# Side-chain substitutions in a minibinder against a phage head-to-tail stopper

A phenylalanine on the target's C-terminal helix lay where a helix and both strands of the starting binder converged. The target was a head-to-tail stopper protein from an unclassified Caudoviricetes phage, possibly a single domain of it, and the binder was a 76-residue miniprotein.

Target sequence: MASSRVVIHLNGVDKKLIRMASKIDDMRTPLKRSETYMKGAIARRFNSGGGSRPWKPLSPATIKRHPHRAGGKPLLDTGRLKNSVSSGDIGKITGKRLYISLGSAVKYAAAHNFGYKQIPKREFLYFDETDEKMIKRIFEDWVREVTS

Starting binder sequence: DKEEIIEKALEQAFEAFKKVPSNMKIREAEPDSSDDDHVDPHLELSIDKDGGDLEKKLKKAIKKALELIAELKEEE

Predicted structure:
Amino acid sequence: MASSRVVIHLNGVDKKLIRMASKIDDMRTPLKRSETYMKGAIARRFNSGGGSRPWKPLSPATIKRHPHRAGGKPLLDTGRLKNSVSSGDIGKITGKRLYISLGSAVKYAAAHNFGYKQIPKREFLYFDETDEKMIKRIFEDWVREVTS
Amino acid sequence: DKEEIIEKALEQAFEAFKKVPSNMKIREAEPDSSDDDHVDPHLELSIDKDGGDLEKKLKKAIKKALELIAELKEEE
């Protein structure tokens, strides 16, 4: 069995090495897969009221001023903020460093994500442990595809 | 032995590729404390093609292995 494994190893090894050299120059695929995952994770945070970093609920004063919001989730009134993130408002790829960004340029997004004065911090643009593990798996799966 | 060198080079290439997930960076934008600096909130996912030794070492190992395979194919 060791001898047959050595023979198999040499057969097609050059093709495998050439493919690996080609793929190290183009890692856009796992970045785009990770972006797709993160868009879903962020959308789930809006639907759950903060995901793994739960948001402060709507105050009674807010509900009194806007009765239609009773029972609603913070940050989800018209869906404008949620939709601004899922659009990928910020995205760029540069020659020596490949990256993709997800963000929101909606004027009030920073006040909610970071907190500002009387506006409580309600994070939606973050990585949690599950997200990091899933993105790592996306890259590991891609490595498996390239090295098979 | 040429076969052993090729096998080790392929193994090095596999191990370098397995380290690619560790070379991926995730970053959350943070607000600047200064009053007039506005930072849109965002996430970045990136990998540095030239910033570390990963790409250079992988290409070097692959090149060496391809040269040895070519030599073995020229032998009877």

Nothing here was measured: all structures were computed, and each change in binding reflects how a predictive model rated the variant's interface.

The binder's first and second helices lay against the target's N-terminal region, and the first also reached the C-terminal helix bearing that phenylalanine, Phe139. The binder's second strand paired with the target strand running through Leu98, Ile100 and Leu102, while its first strand passed target Phe127. At each step, a script made substitutions in the running best, and the variant was compared with that design. Substituted residues always belong to the binder, and their contact partners to the target.

## The two strands and the loop between them

Step 1 made the substitution Leu45→Ile in the second strand, where leucine touched Ser34, Phe127 and Ile135 and formed a backbone hydrogen bond with Ile100. The change was favored by the calculation, and the variant became the running best. Isoleucine kept these interactions and added Leu31, while binder Met24 gained contact with Lys136. Isoleucine branches close to the backbone and suits strands, so it probably fitted this largely nonpolar pocket better with no increase in size.

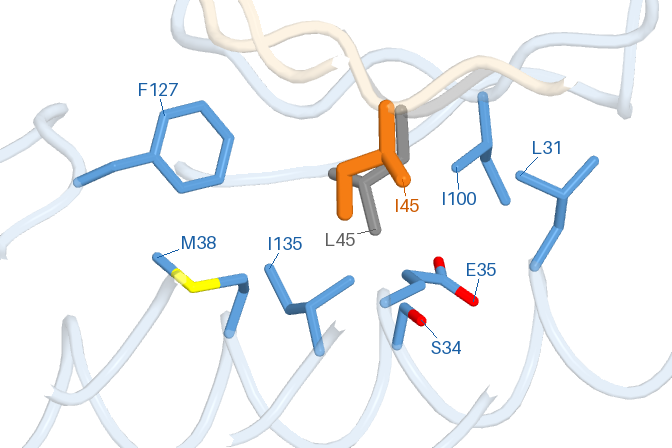
Leu45→Ile among target residues including Leu31, Ser34, Phe127 and Ile135, with the old side chain gray, the new one orange and the target's residues blue. Throughout, dashed lines are the polar contacts of just the one model drawn; the text counts only contacts that most of the models share.

Step 2 combined Lys25→Glu with the reversion Ile45→Leu. Lys25, in the first strand, lay near the similarly charged Arg97, and Ile45 touched Leu31, Ser34, Phe127 and Ile135. The variant ranked lower and was set aside. Glu25 formed a salt bridge with Arg97, but Leu45 lacked the contacts with Ser34 and Phe127. Given step 1, the reversion was the likelier cause, and the new charge pair was not enough to offset the loss.

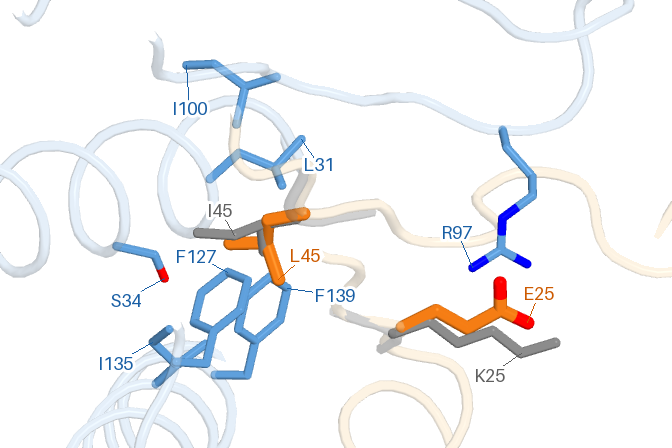
Ile45→Leu and Lys25→Glu, shown with target residues including Leu31, Ser34, Arg97 and Phe127.

Step 3 introduced Lys25→Arg and Arg27→Met, both in the first strand. Lys25 was close to Arg97, and Arg27 only grazed Phe127. Predicted binding was unchanged, and neither substitution was kept. Arg25 touched Arg97 but retained the like-charge pairing, and Met27 of the binder remained at the fringe of Phe127, so the interface chemistry had altered little.

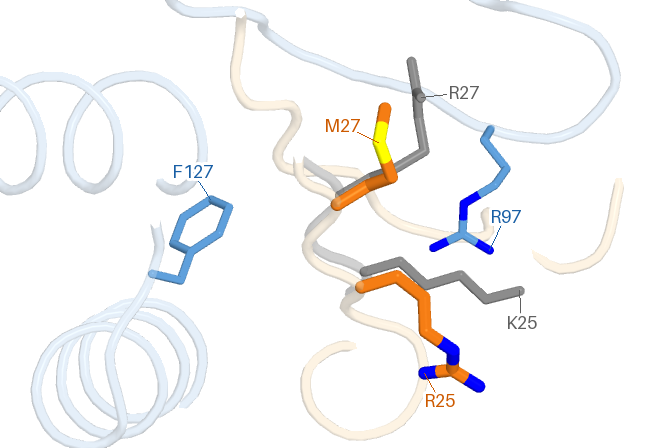
Lys25→Arg and Arg27→Met beside target Arg97 and Phe127.

In step 4, Asp35→Lys reversed the charge of a loop residue that had no persistent partner on the target. This was predicted to be neutral and was not retained. The lysine also stayed clear of the target, which probably explained the indifference to charge. A contact that appeared elsewhere, between binder Leu10 and target Lys16, brought no evident benefit.

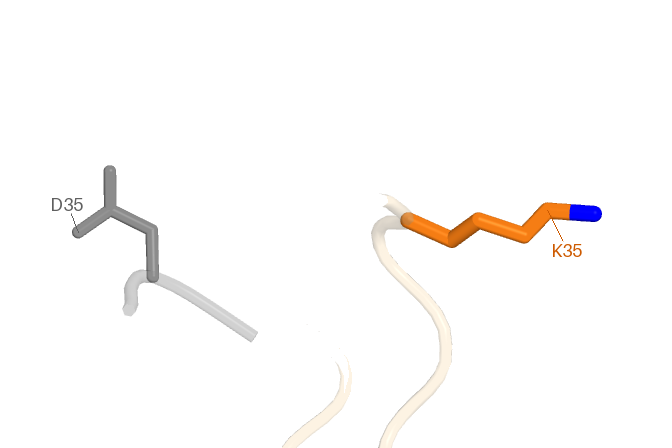
Asp35→Lys, with the old binder laid onto the new pose and no target residue near enough to be drawn.

Step 5 placed Ile45→Trp in the pocket where isoleucine met Leu31, Ser34, Phe127 and Ile135. The tryptophan variant underperformed in silico, so Ile45 stayed. The indole hydrogen-bonded to Ser34 and reached Glu35, Met38, Ile100 and Leu102, but contact with Leu31 and Ile135 was lost. Binder Glu28 also lost its side-chain contact with Phe127. The large ring seemed to occupy a different space from isoleucine, and its wider reach did not amount to a better fit.

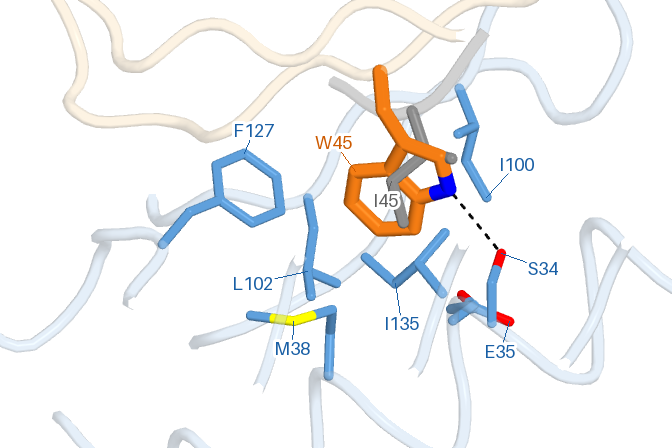
Ile45→Trp with target Ser34, Glu35, Met38, Ile100, Leu102, Phe127 and Ile135.

Step 6 tested Arg27→Glu alone, at the position that brushed Phe127. The variant ranked level with the running best, which was left as it was. Glutamate made the same marginal contact. Since positive, nonpolar and negative side chains had all given similar results, this position appeared to contribute little to the interface.

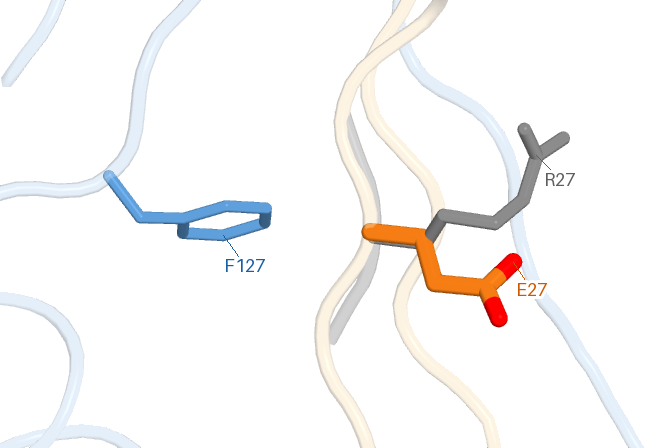
Arg27→Glu next to target Phe127.

Step 7 paired Ile26→Phe in the first strand with Asp48→Glu in the second. Ile26 rested against Phe127 and Glu132, whereas Asp48 scarcely reached Lys96 and Arg97. Predicted binding was improved, and both substitutions were carried forward. Phe26 kept the old partners and extended to Ile135 and Lys136, although binder Met24 no longer touched Ile135. Glu48 remained peripheral. The broader nonpolar surface of the ring was the more plausible source of the gain, but neither substitution was tested alone.

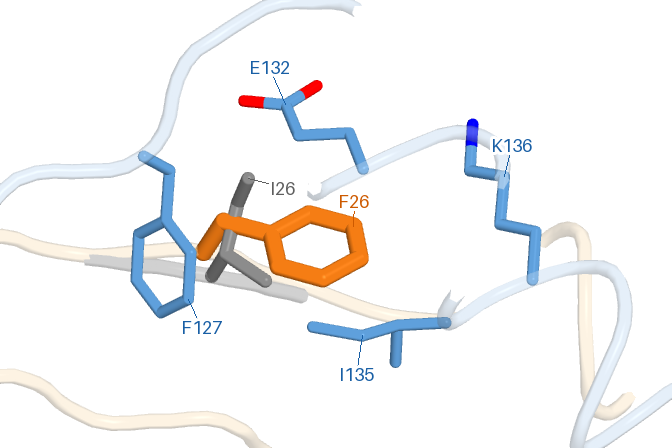
Ile26→Phe with target Phe127, Glu132, Ile135 and Lys136.

## The first helix and the neighboring strand positions

Step 8 made Phe17→Met in the first helix and Ile47→Val in the second strand. Phe17 lay among Met20, Lys23, Ile24, Trp142, Val146 and Thr147, while Ile47 touched Phe139 and shared a backbone hydrogen bond with Leu98. The calculation neither favored nor disfavored the pair, and it was not adopted. Met17 exchanged Lys23 for Val143, and Val47 added target Met27 to the existing interactions. Both side chains remained hydrophobic, which may explain the tolerance, although opposing effects could also have cancelled.

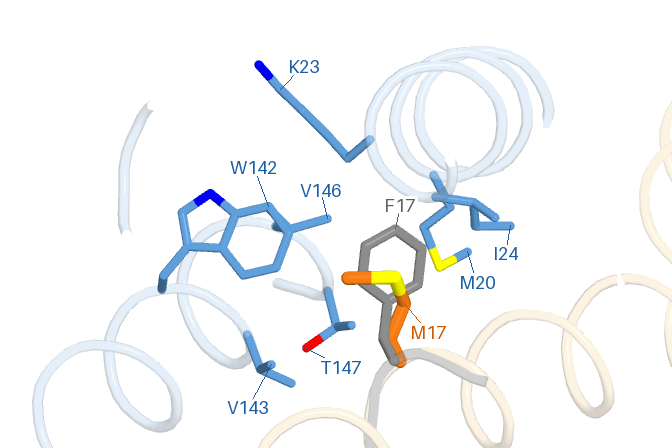
Phe17→Met among target residues including Met20, Ile24, Trp142, Val143 and Val146.

Step 9 combined Phe26→Tyr with Asp50→Gly. Phe26 contacted Phe127, Glu132, Ile135 and Lys136, and the loop residue Asp50 had no lasting contact. Together they were predicted to be deleterious and were discarded. Tyr26 and binder Met24 both lost Lys136, and the salt bridge between binder Glu44 and Arg97 disappeared. Gly50 remained away from the target. The added hydroxyl may have disturbed the seating of the ring, or glycine may have loosened the loop after the second strand; the two possibilities could not be separated.

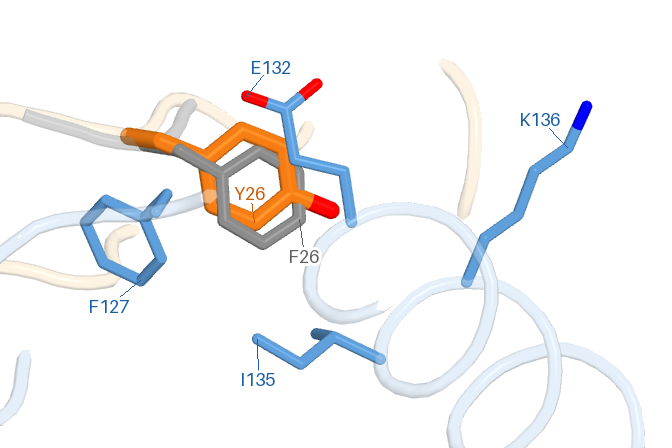
Phe26→Tyr with target Phe127, Glu132, Ile135 and Lys136.

In step 10, Val20→Asn altered a first-helix residue that sat against Met27 and Phe139. The variant ranked far lower and was rejected. Asn20 held no consistent contact with the target. The damage extended along the helix, as binder Ala13 lost target Met20 and Phe17 lost both Met20 and Lys23. An amide is costly to bury without hydrogen-bond partners, and placing one against this nonpolar patch probably unseated part of the helix.

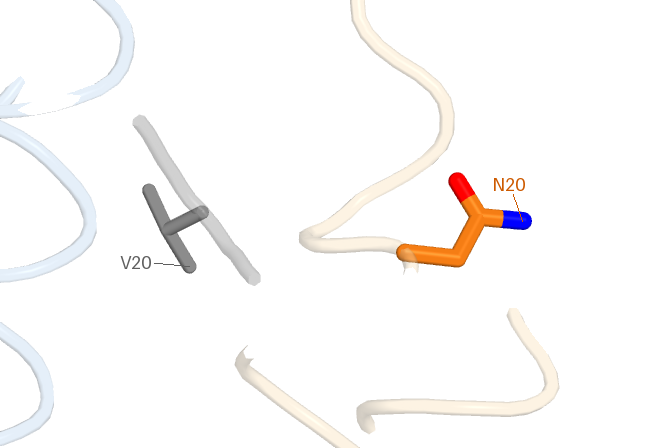
Val20→Asn, with the old binder superposed on the new pose and no target residue within drawing distance.

Step 11 introduced Phe17→His where the phenyl ring lay between the target's Met20, Lys23 and Ile24 and its Trp142, Val146 and Thr147. Histidine was disfavored by the calculation, and Phe17 was retained. The new ring kept every partner except Lys23. Because methionine had also lost Lys23 in the neutral variant of step 8, the polarity of the imidazole seemed a better explanation than the missing contact.

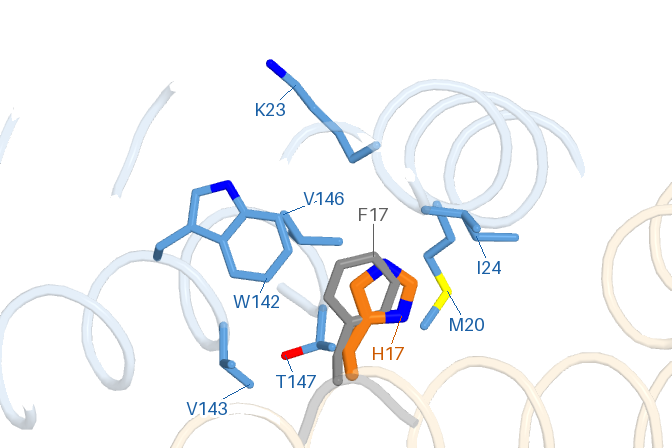
Phe17→His with target residues including Met20, Lys23, Ile24, Trp142 and Val146.

Step 12 made Ala13→Lys, one helical turn earlier, where the alanine methyl group touched Met20. Predicted binding was sharply reduced, and the substitution was dropped. Lys13 found no stable partner, and binder Phe17 again lost Met20 and Lys23. A long, charged side chain probably could not be accommodated where the helices approached so closely, though size and charge were not tested separately.

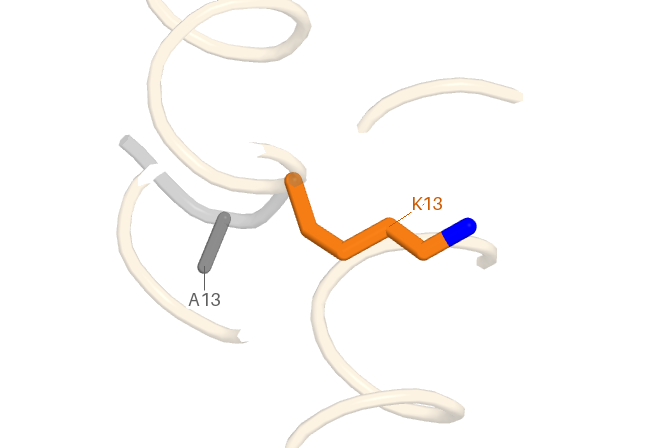
Ala13→Lys, with the old binder overlaid on the new pose and no target residue close enough to appear.

## The end of the second strand and the target's C-terminal helix

Step 13 tested Lys49→Val just beyond the second strand. Lys49 lay against Lys96 and Leu98 and made a backbone hydrogen bond with Lys96. The variant underperformed the running best in silico and was not kept. The pose shifted, with Val49 now hydrogen-bonding to the Leu98 backbone and touching Phe139, roles that had belonged to binder Ile47. This suggested that a hydrophobic, strand-favoring residue at position 49 had drawn the strand out of its original register.

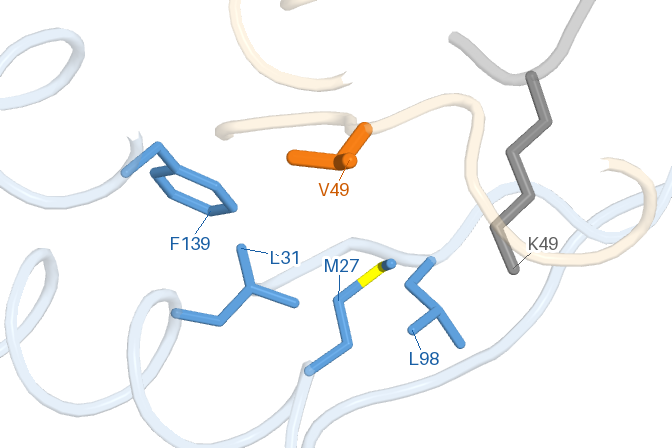
Lys49→Val near target Met27, Leu31, Leu98 and Phe139, with the old binder laid onto the new pose.

In step 14, Pro21→Ser replaced a residue near the end of the first helix that contacted Phe139 and Glu140. Serine was predicted to be deleterious, so proline remained. Ser21 did not maintain contact with the target. The proline ring probably supplied both a compact nonpolar surface and a backbone constraint, neither of which a small polar residue could replace.

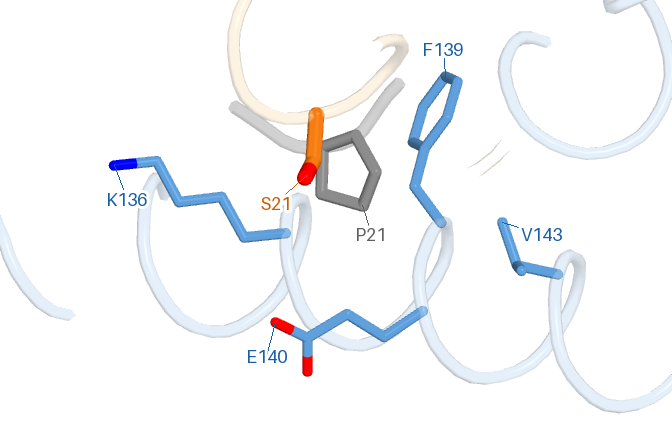
Pro21→Ser with target Lys136, Phe139, Glu140 and Val143.

Step 15 combined Lys18→Met with Ile47→Val. Lys18, in the first helix, made only glancing contact with Val143, and Ile47 touched Phe139 while pairing with the Leu98 backbone. This variant outperformed the running best in silico and replaced it. Met18 settled against Val143, and Val47 again added target Met27, although binder Pro21 lost Phe139 and binder Leu58 lost Ile24. An uncharged side chain plausibly suited Val143 better than lysine. Val47 had appeared earlier only alongside Met17, however, so the gain could not be assigned to either substitution.

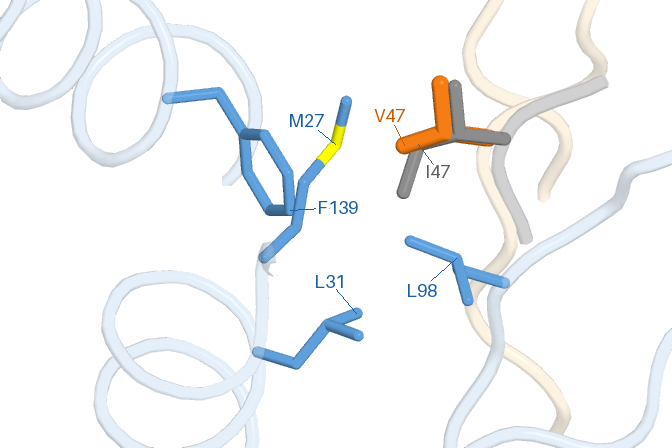
Ile47→Val with target Met27, Leu31, Leu98 and Phe139.

Step 16 made Ser22→Lys and Met24→Leu where the first helix gave way to the first strand. Ser22 had no regular partner, and Met24 touched Lys136 and Phe139. The pair was predicted to be neutral and was not carried forward. Lys22 stayed off the target, Leu24 added Ile135, and binder Pro21 regained Phe139 and Val143. These extra contacts did not translate into a higher rank, perhaps because methionine already covered the patch adequately.

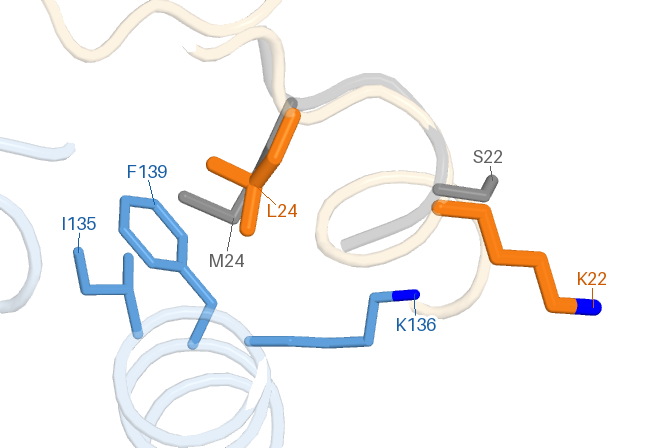
Met24→Leu and Ser22→Lys, shown with target Ile135, Lys136 and Phe139.

Step 17 joined Met24→Leu, at the position facing Lys136 and Phe139, with Asp40→Glu, in a loop touching Ala105. Predicted binding was essentially unchanged, and the running best stood. Leu24 and Pro21 gained the same contacts as in step 16, and Glu40 still touched Ala105, while binder Phe26 lost Lys136 and Lys49 lost Leu98. Both substitutions were conservative and appeared mainly to redistribute the packing.

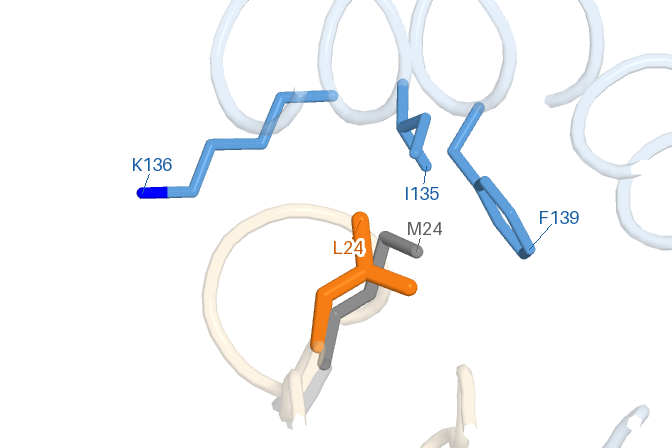
Met24→Leu with target Ile135, Lys136 and Phe139.

## The interface as a whole

The best design overall was that of step 15, which carried Lys18→Met, Ile26→Phe, Leu45→Ile, Ile47→Val and Asp48→Glu. It ranked far higher than the starting binder, and its interface was predicted with confidence.

Final binder sequence: DKEEIIEKALEQAFEAFMKVPSNMKFREAEPDSSDDDHVDPHLEISVEKDGGDLEKKLKKAIKKALELIAELKEEE

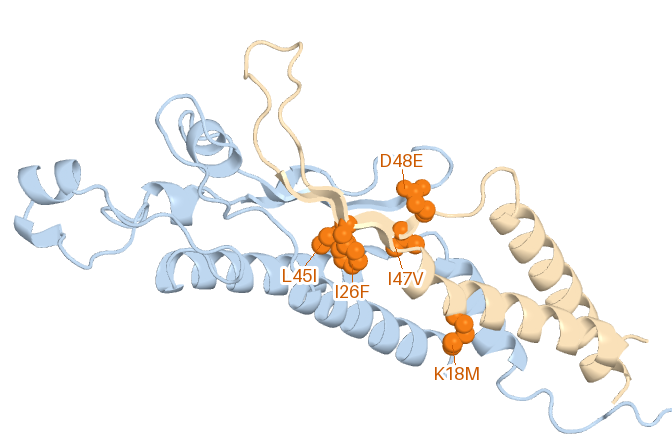
The whole final complex, with the target pale blue, the binder pale orange and the side chains that differ from the start as orange spheres.

The predictions favored a closely fitted, nonpolar face on the binder's first helix: small Ala13 against target Met20, hydrophobic Phe17 between target Ile24 and Trp142, Val20 against target Met27 and Phe139, and Pro21 beside target Glu140. Each polar or charged replacement at these positions was disfavored, most strongly at 13 and 20. Met18, against target Val143, extended this face, although its benefit was seen only together with Val47.

In the strands, the predictions favored isoleucine over leucine or tryptophan at binder position 45, with backbone pairing to target Leu98, Ile100 and Leu102 preserved. The best design also had a branched aliphatic residue at 47 and a phenyl ring at 26 spanning target Phe127 and Ile135, each introduced alongside another substitution. Methionine and leucine appeared comparable at 24, and charge made little difference at 27 and 35. The calculation argued chiefly against polar groups on the nonpolar helix face, excess bulk at 45, and a valine at 49 that could compete for the place of residue 47 beside target Phe139.